Mutations in a two-helix minibinder against calmodulin

The target was calmodulin, with the sequence: MADQLTEEQIAEFKEAFSLFDKDGDGTITTKELGTVMRSLGQNPTEAELQDMINEVDADGNGTIDFPEFLTMMARKMKDTDSEEEIKEAFKVFDKDGNGFISAAELRHVMTNLGEKLTEEEVDEMIREADVDGDGQINYEEFVKMMMSK

The starting binder had the sequence: PPSEREIVVIALPRAFVAGLYADYLDRQIEKGGDDEERRRLAAERARAIFSFLIRLWRFFRRRRRQ

All structures and binding effects described here were predicted by computation, and none was measured in the laboratory.

For L56I, tighter binding was computed than for the starting design. In the binder's second helix, isoleucine lay against target Met77 just as leucine had, and a few contacts elsewhere were lost, so the contacts did not explain the gain. This variant became the reference.

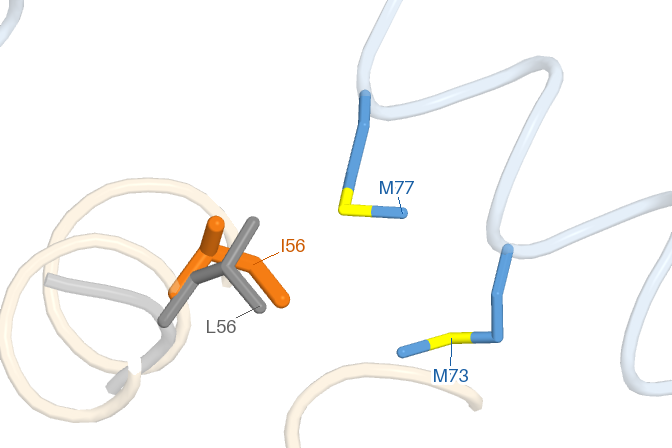
Binder mutation L56I near target Met73 and Met77, with the old side chain gray, the new one orange and target residues blue. The close-ups each come from a single predicted structure, whose polar contacts are dashed; only those that persist from model to model count as bonds in the text.

Making Y24K, R61Y and R64Q together would probably weaken binding. Binder Tyr24, in the first helix, had rested on target Glu48, Asp51 and Met52, while Arg61 had formed a salt bridge with target Glu128 and Arg64 had hydrogen-bonded to the target's C-terminal backbone. The variant could not be placed reliably, leaving the cause unresolved, and the reference was kept.

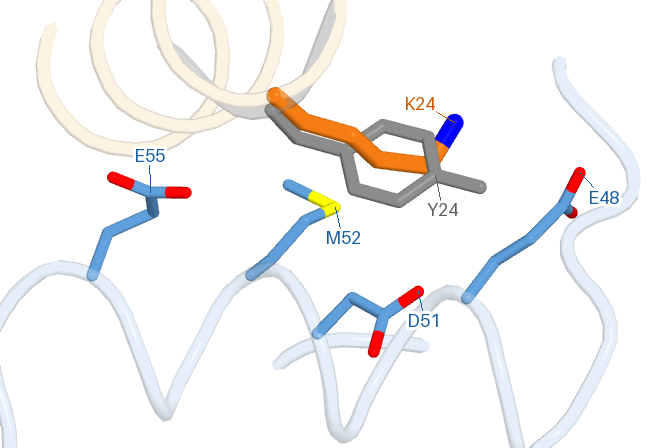
Y24K with target Glu48, Asp51, Met52 and Glu55.

The P13A/F50L/F59Y form was predicted to outperform the reference, and replaced it. In the binder, Ala13 retained proline's contact with target Phe20, Leu50 touched less of the hydrophobic pocket but still met target Phe90 and Leu113, and Tyr59 preserved the ring's packing while adding a hydrogen bond to target Glu12. That bond, or alanine's greater suitability for a helix, may have helped, but the mutations were not separated.

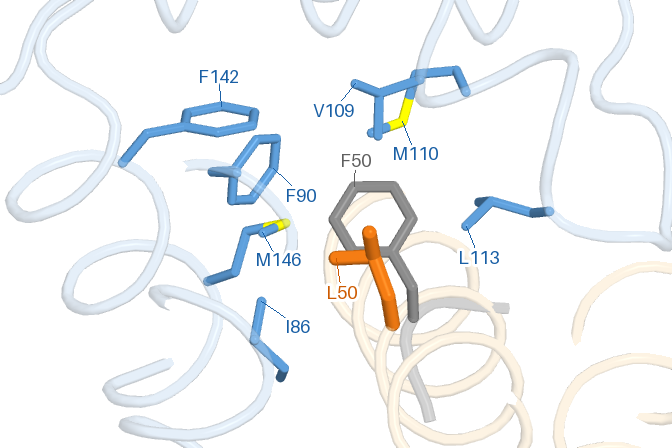
F50L among target Ile86, Phe90, Val109, Met110, Leu113, Phe142 and Met146.

The F52D/W57N/R61F variant was modelled as binding far less tightly and was discarded. Binder Phe52 had covered target Met73, Lys76 and Met77, whereas aspartate found no stable partner. Trp57 had spanned target Met125, Glu128, Met145 and Met146, of which asparagine reached only Met146, and Phe61 lost the salt bridge to target Glu128. Small polar groups were probably poor substitutes for aromatic rings on these methionine-rich surfaces.

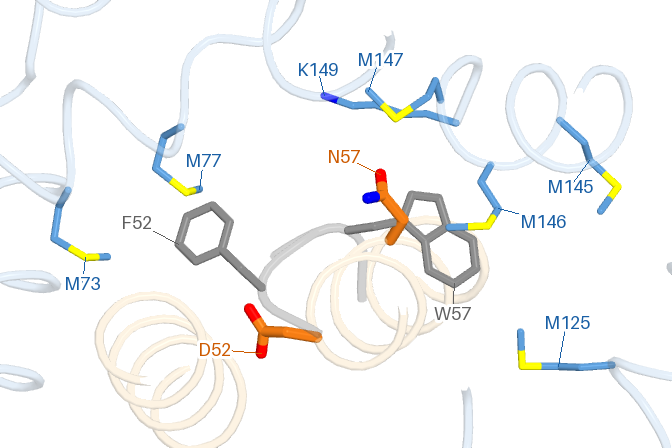
W57N and F52D with target Met73, Met77, Met125, Met145, Met146, Met147 and Lys149.

Computed binding was essentially unaltered by I49V. Isoleucine had packed against target Ser82 and Ile86, and the shorter valine only grazed Ile86, suggesting that this packing contributed little. The reference retained Ile49.

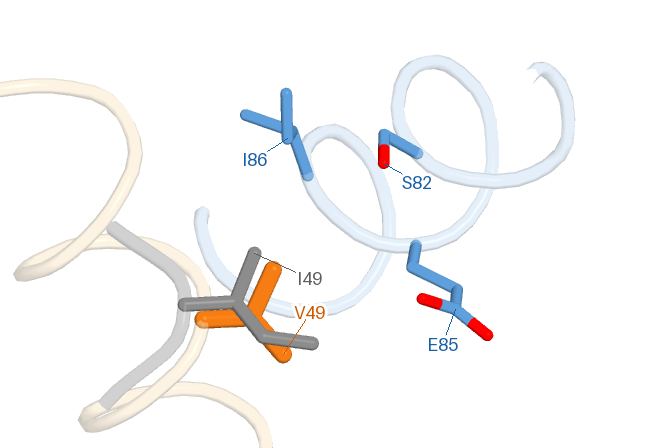
I49V beside target Ser82, Glu85 and Ile86.

With L12R, R55Q and R64F, binding would probably be severely compromised. No reliable complex emerged, and the reference stood. Binder Leu12 had lain against target Glu12 and Phe13, Arg55 had paired with target Glu115, and Arg64 had sat near the similarly charged target Lys149. Forcing a charge against target Phe13 was one plausible, though unisolated, cause.

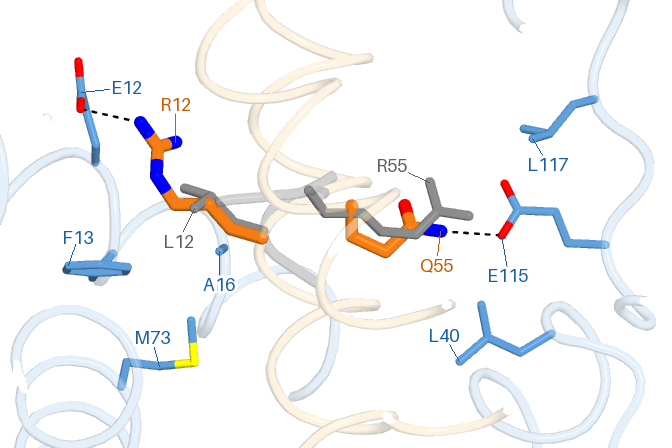
L12R and R55Q with target Glu12, Phe13, Ala16, Leu40, Met73, Glu115 and Leu117.

The F16M/Y24K/F60A form performed far worse than the reference in the predictions, had no dependable binding mode and was dropped. It removed binder Phe16 from a pocket of target Phe20, Ile64, Phe69, Met72 and Met73, Tyr24 from beside target Met52, and Phe60 from target Met1, Leu5 and Met77. The combined loss of aromatic packing was a likely explanation.

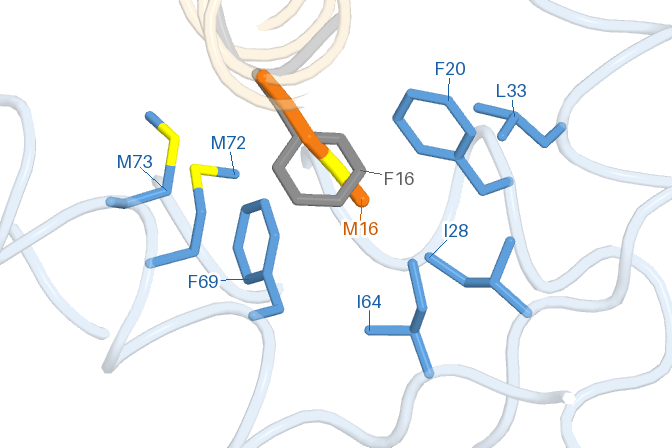
F16M among target Phe20, Ile28, Leu33, Ile64, Phe69, Met72 and Met73.

The R45Y/I49V/R55K variant was expected to bind much less tightly and was not retained. The binder shifted on the target. Tyr45 lost arginine's salt bridge to target Glu85, Val49 moved to target Leu113, and Lys55 lay by target Thr80, Ile86 and Met146, whereas arginine had paired with target Glu115. Because I49V alone had been neutral, the other mutations, or the combination, probably caused the shift.

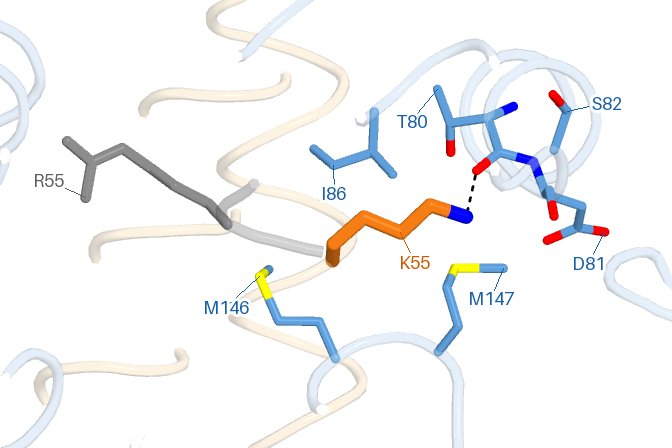
R55K with target Thr80, Asp81, Ser82, Ile86, Met146 and Met147, the old binder being superimposed on the new pose.

For R58H, computed binding was about the same, and the reference was unchanged. Histidine still packed against target Glu121 but lacked arginine's salt bridges to target Glu121 and Glu124. These ion pairs apparently added little, as is common where water competes for charged groups.

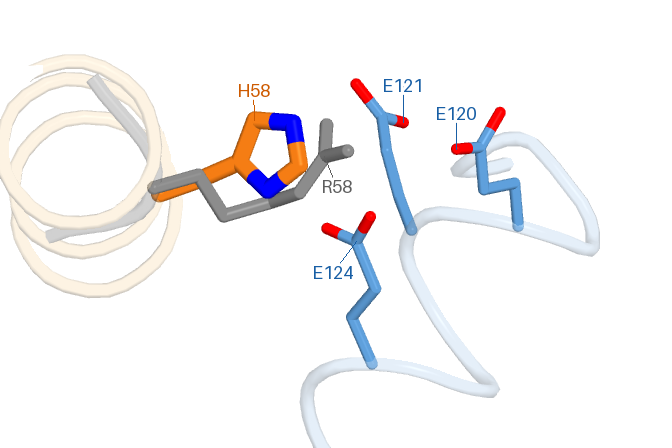
R58H near target Glu120, Glu121 and Glu124.

Introducing I10R, F16K and R61W would probably weaken binding greatly. The complex could not be modelled with confidence, and the variant was set aside. Binder Ile10 had only brushed target Leu19, and Arg61 had paired with target Glu128. The likeliest liability was lysine in place of Phe16, since burying a charge among the target's phenylalanines and methionines would be costly.

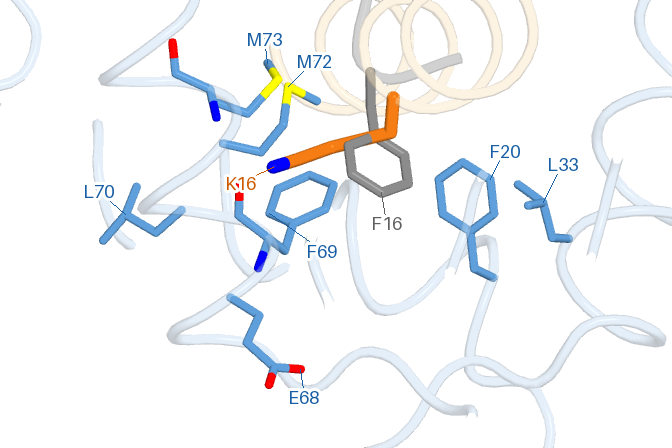
F16K with target Phe20, Leu33, Glu68, Phe69, Leu70, Met72 and Met73, the variant being superimposed on the earlier design's pose.

The D23E/R45A/W57T form was predicted to perform far below the reference, which was kept. Binder Asp23 had formed salt bridges with target Arg75 and Lys76, and Arg45 with target Glu85, while Trp57 had covered a patch of target methionines. No trustworthy structure was obtained, but the result echoed those of the earlier variants lacking Trp57 or Arg45.

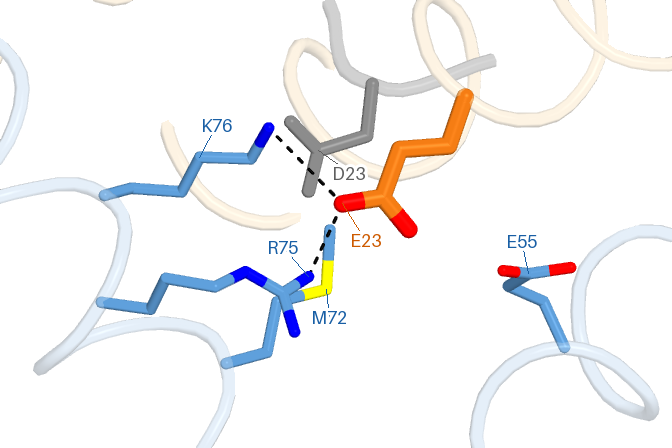
D23E near target Glu55, Met72, Arg75 and Lys76.

The I54V/R55L/F60H variant bound more tightly in the model and became the reference. Binder Val54 stayed on target Met110 and exchanged target Met125 for Leu117. Leu55 packed against target Glu115 without arginine's salt bridge, which was therefore dispensable in this combination. His60 lay against target Ser148 and Lys149 instead of the hydrophobic residues that phenylalanine had touched, perhaps suiting that polar terminus. Individual contributions were unresolved.

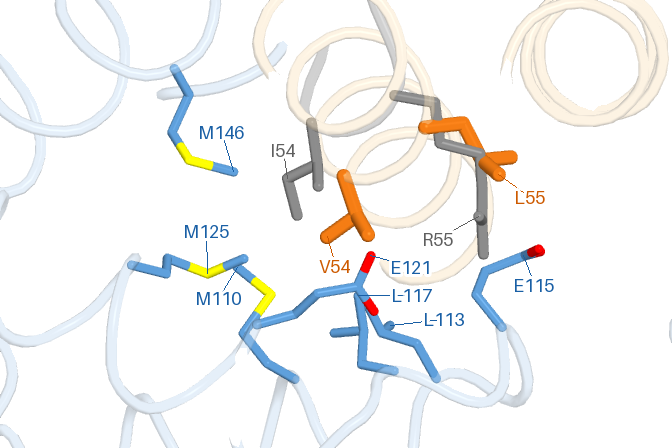
I54V and R55L with target Met110, Leu113, Glu115, Leu117, Glu121, Met125 and Met146.

Tighter binding was computed for I10L, R14Q and S51D together, and they were carried forward. Binder Leu10, like isoleucine, scarcely reached target Leu19. Gln14 remained on target Leu40 and hydrogen-bonded to target Glu115 in place of arginine's salt bridge. Where serine had made only glancing contact, Asp51 hydrogen-bonded to the backbone of target Gly114 and Glu115. A carboxylate readily accepts bonds from backbone amides and may have secured this loop, although S51D was not examined alone.

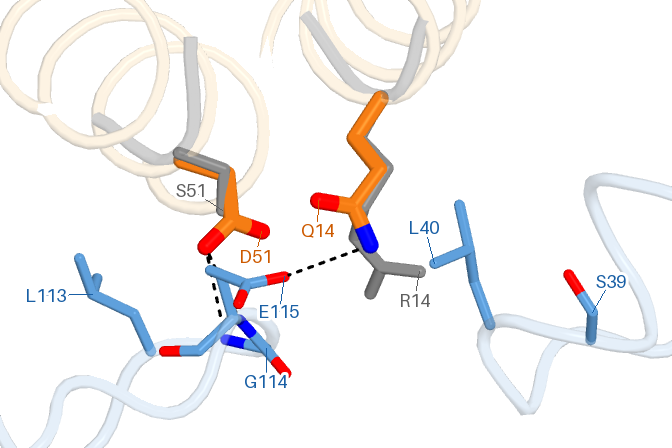
R14Q and S51D with target Ser39, Leu40, Leu113, Gly114 and Glu115.

Adding V8R, A18H and A43R would probably leave binding about the same. Binder Arg8 replaced packing on target Glu12 with a salt bridge, and where the alanines had lacked steady partners, His18 hydrogen-bonded to target Glu115 and Arg43 met target Val92. Losses elsewhere, including the bond from binder Gln14 to target Glu115, may have offset these additions. The reference stayed in place.

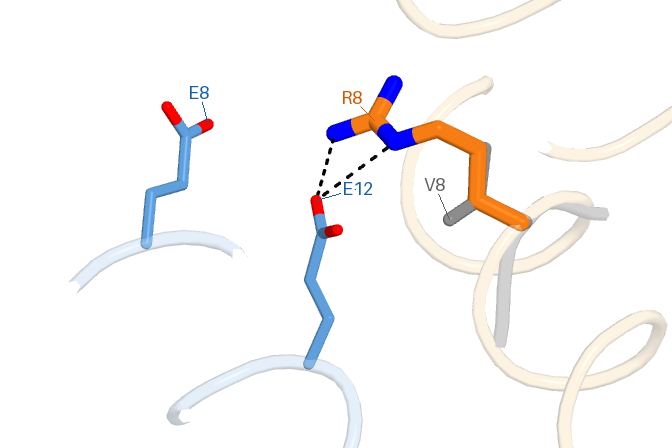
V8R beside target Glu8 and Glu12.

The H60E form fared worse than the reference in the predictions and was not adopted. Histidine had hydrogen-bonded to the backbone of target Met147 and packed against target Ser148 and Lys149, whereas glutamate only grazed target Met77. Its carboxylate could not donate a hydrogen bond and may have been repelled by the target's terminal carboxylate.

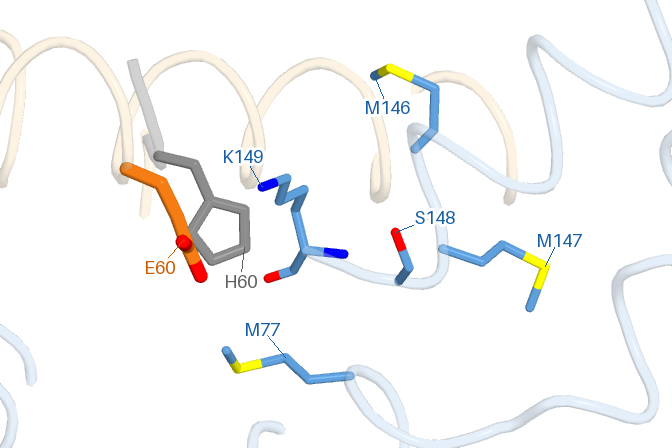
H60E with target Met77, Met146, Met147, Ser148 and Lys149.

The D23H/L53E/R58Y variant was predicted to bind far less tightly and was discarded. Binder His23 lost aspartate's salt bridges to target Arg75 and Lys76. Leu53 had nestled among target Ile86, Phe90, Met146 and Met147, and glutamate retained only Ile86 and Met146. Tyr58 exchanged salt bridges with target Glu115 and Glu121 for a hydrogen bond to Glu121 and packing on target Leu117 and Met125. Given the earlier tolerance of R58H, the charge in a hydrophobic site and the lost Asp23 pairing seemed the likelier causes.

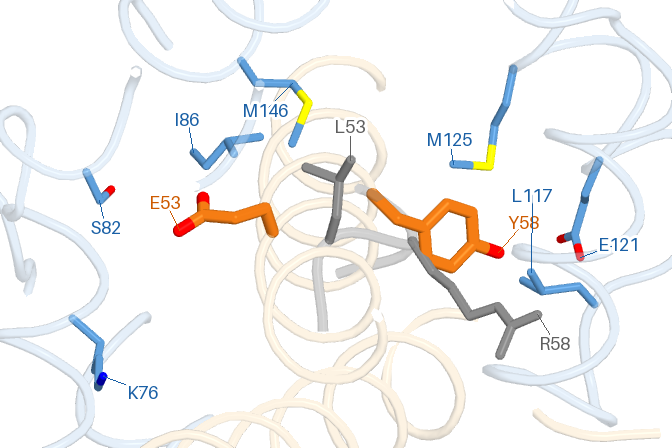
L53E and R58Y with target Lys76, Ser82, Ile86, Leu117, Glu121, Met125 and Met146.

The best design overall combined I10L, P13A, R14Q, F50L, S51D, I54V, R55L, L56I, F59Y and F60H. It was predicted to bind far better than the starting design, with a confidently modelled interface.

Its sequence was: PPSEREIVVLALAQAFVAGLYADYLDRQIEKGGDDEERRRLAAERARAILDFLVLIWRYHRRRRRQ

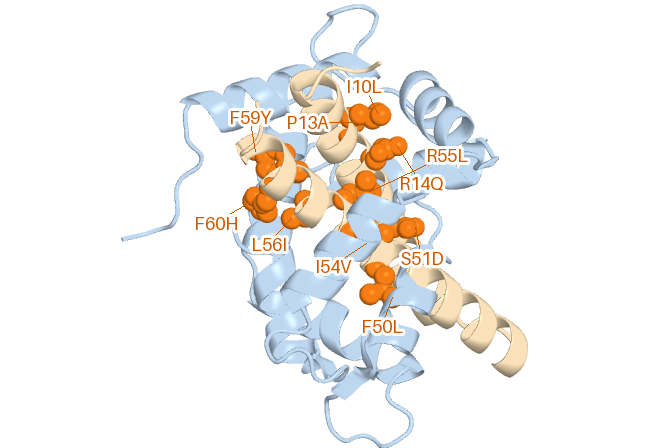
The final complex, with the target pale blue, the binder pale orange and side chains differing from the start shown as orange spheres.

The predictions favored hydrophobic side chains facing both lobes of calmodulin. On the binder's first helix, these were Leu12 against target Phe13 and aromatic Phe16 in the pocket around target Phe20 and Phe69, with Tyr24 on target Met52; Val17, Leu20 and Tyr21 also packed there but were never varied. On the second helix, Leu50, Leu53, Val54 and Trp57 engaged the surface formed by target Phe90, Met110, Met125 and Met146, and Ile56 met target Met77. Smaller aliphatic residues sufficed at binder positions 50 and 54.

Around this core, the predictions favored hydrogen-bonding side chains: binder Asp51 and Gln14 at the target's Gly114–Glu115 loop, Tyr59 at target Glu12, and His60 at the target's C-terminus. Variants replacing binder Asp23, Arg45 or Arg61, which formed salt bridges, all fared worse, although always with other mutations present. Binder positions 55 and 58 did not require a charge, and extra peripheral contacts brought no net gain. The predictions argued against glutamate at binder position 60 and, from combined mutations only, against charges at positions 12, 16, 52 and 53, lysine at 24 and small polar replacements for Trp57.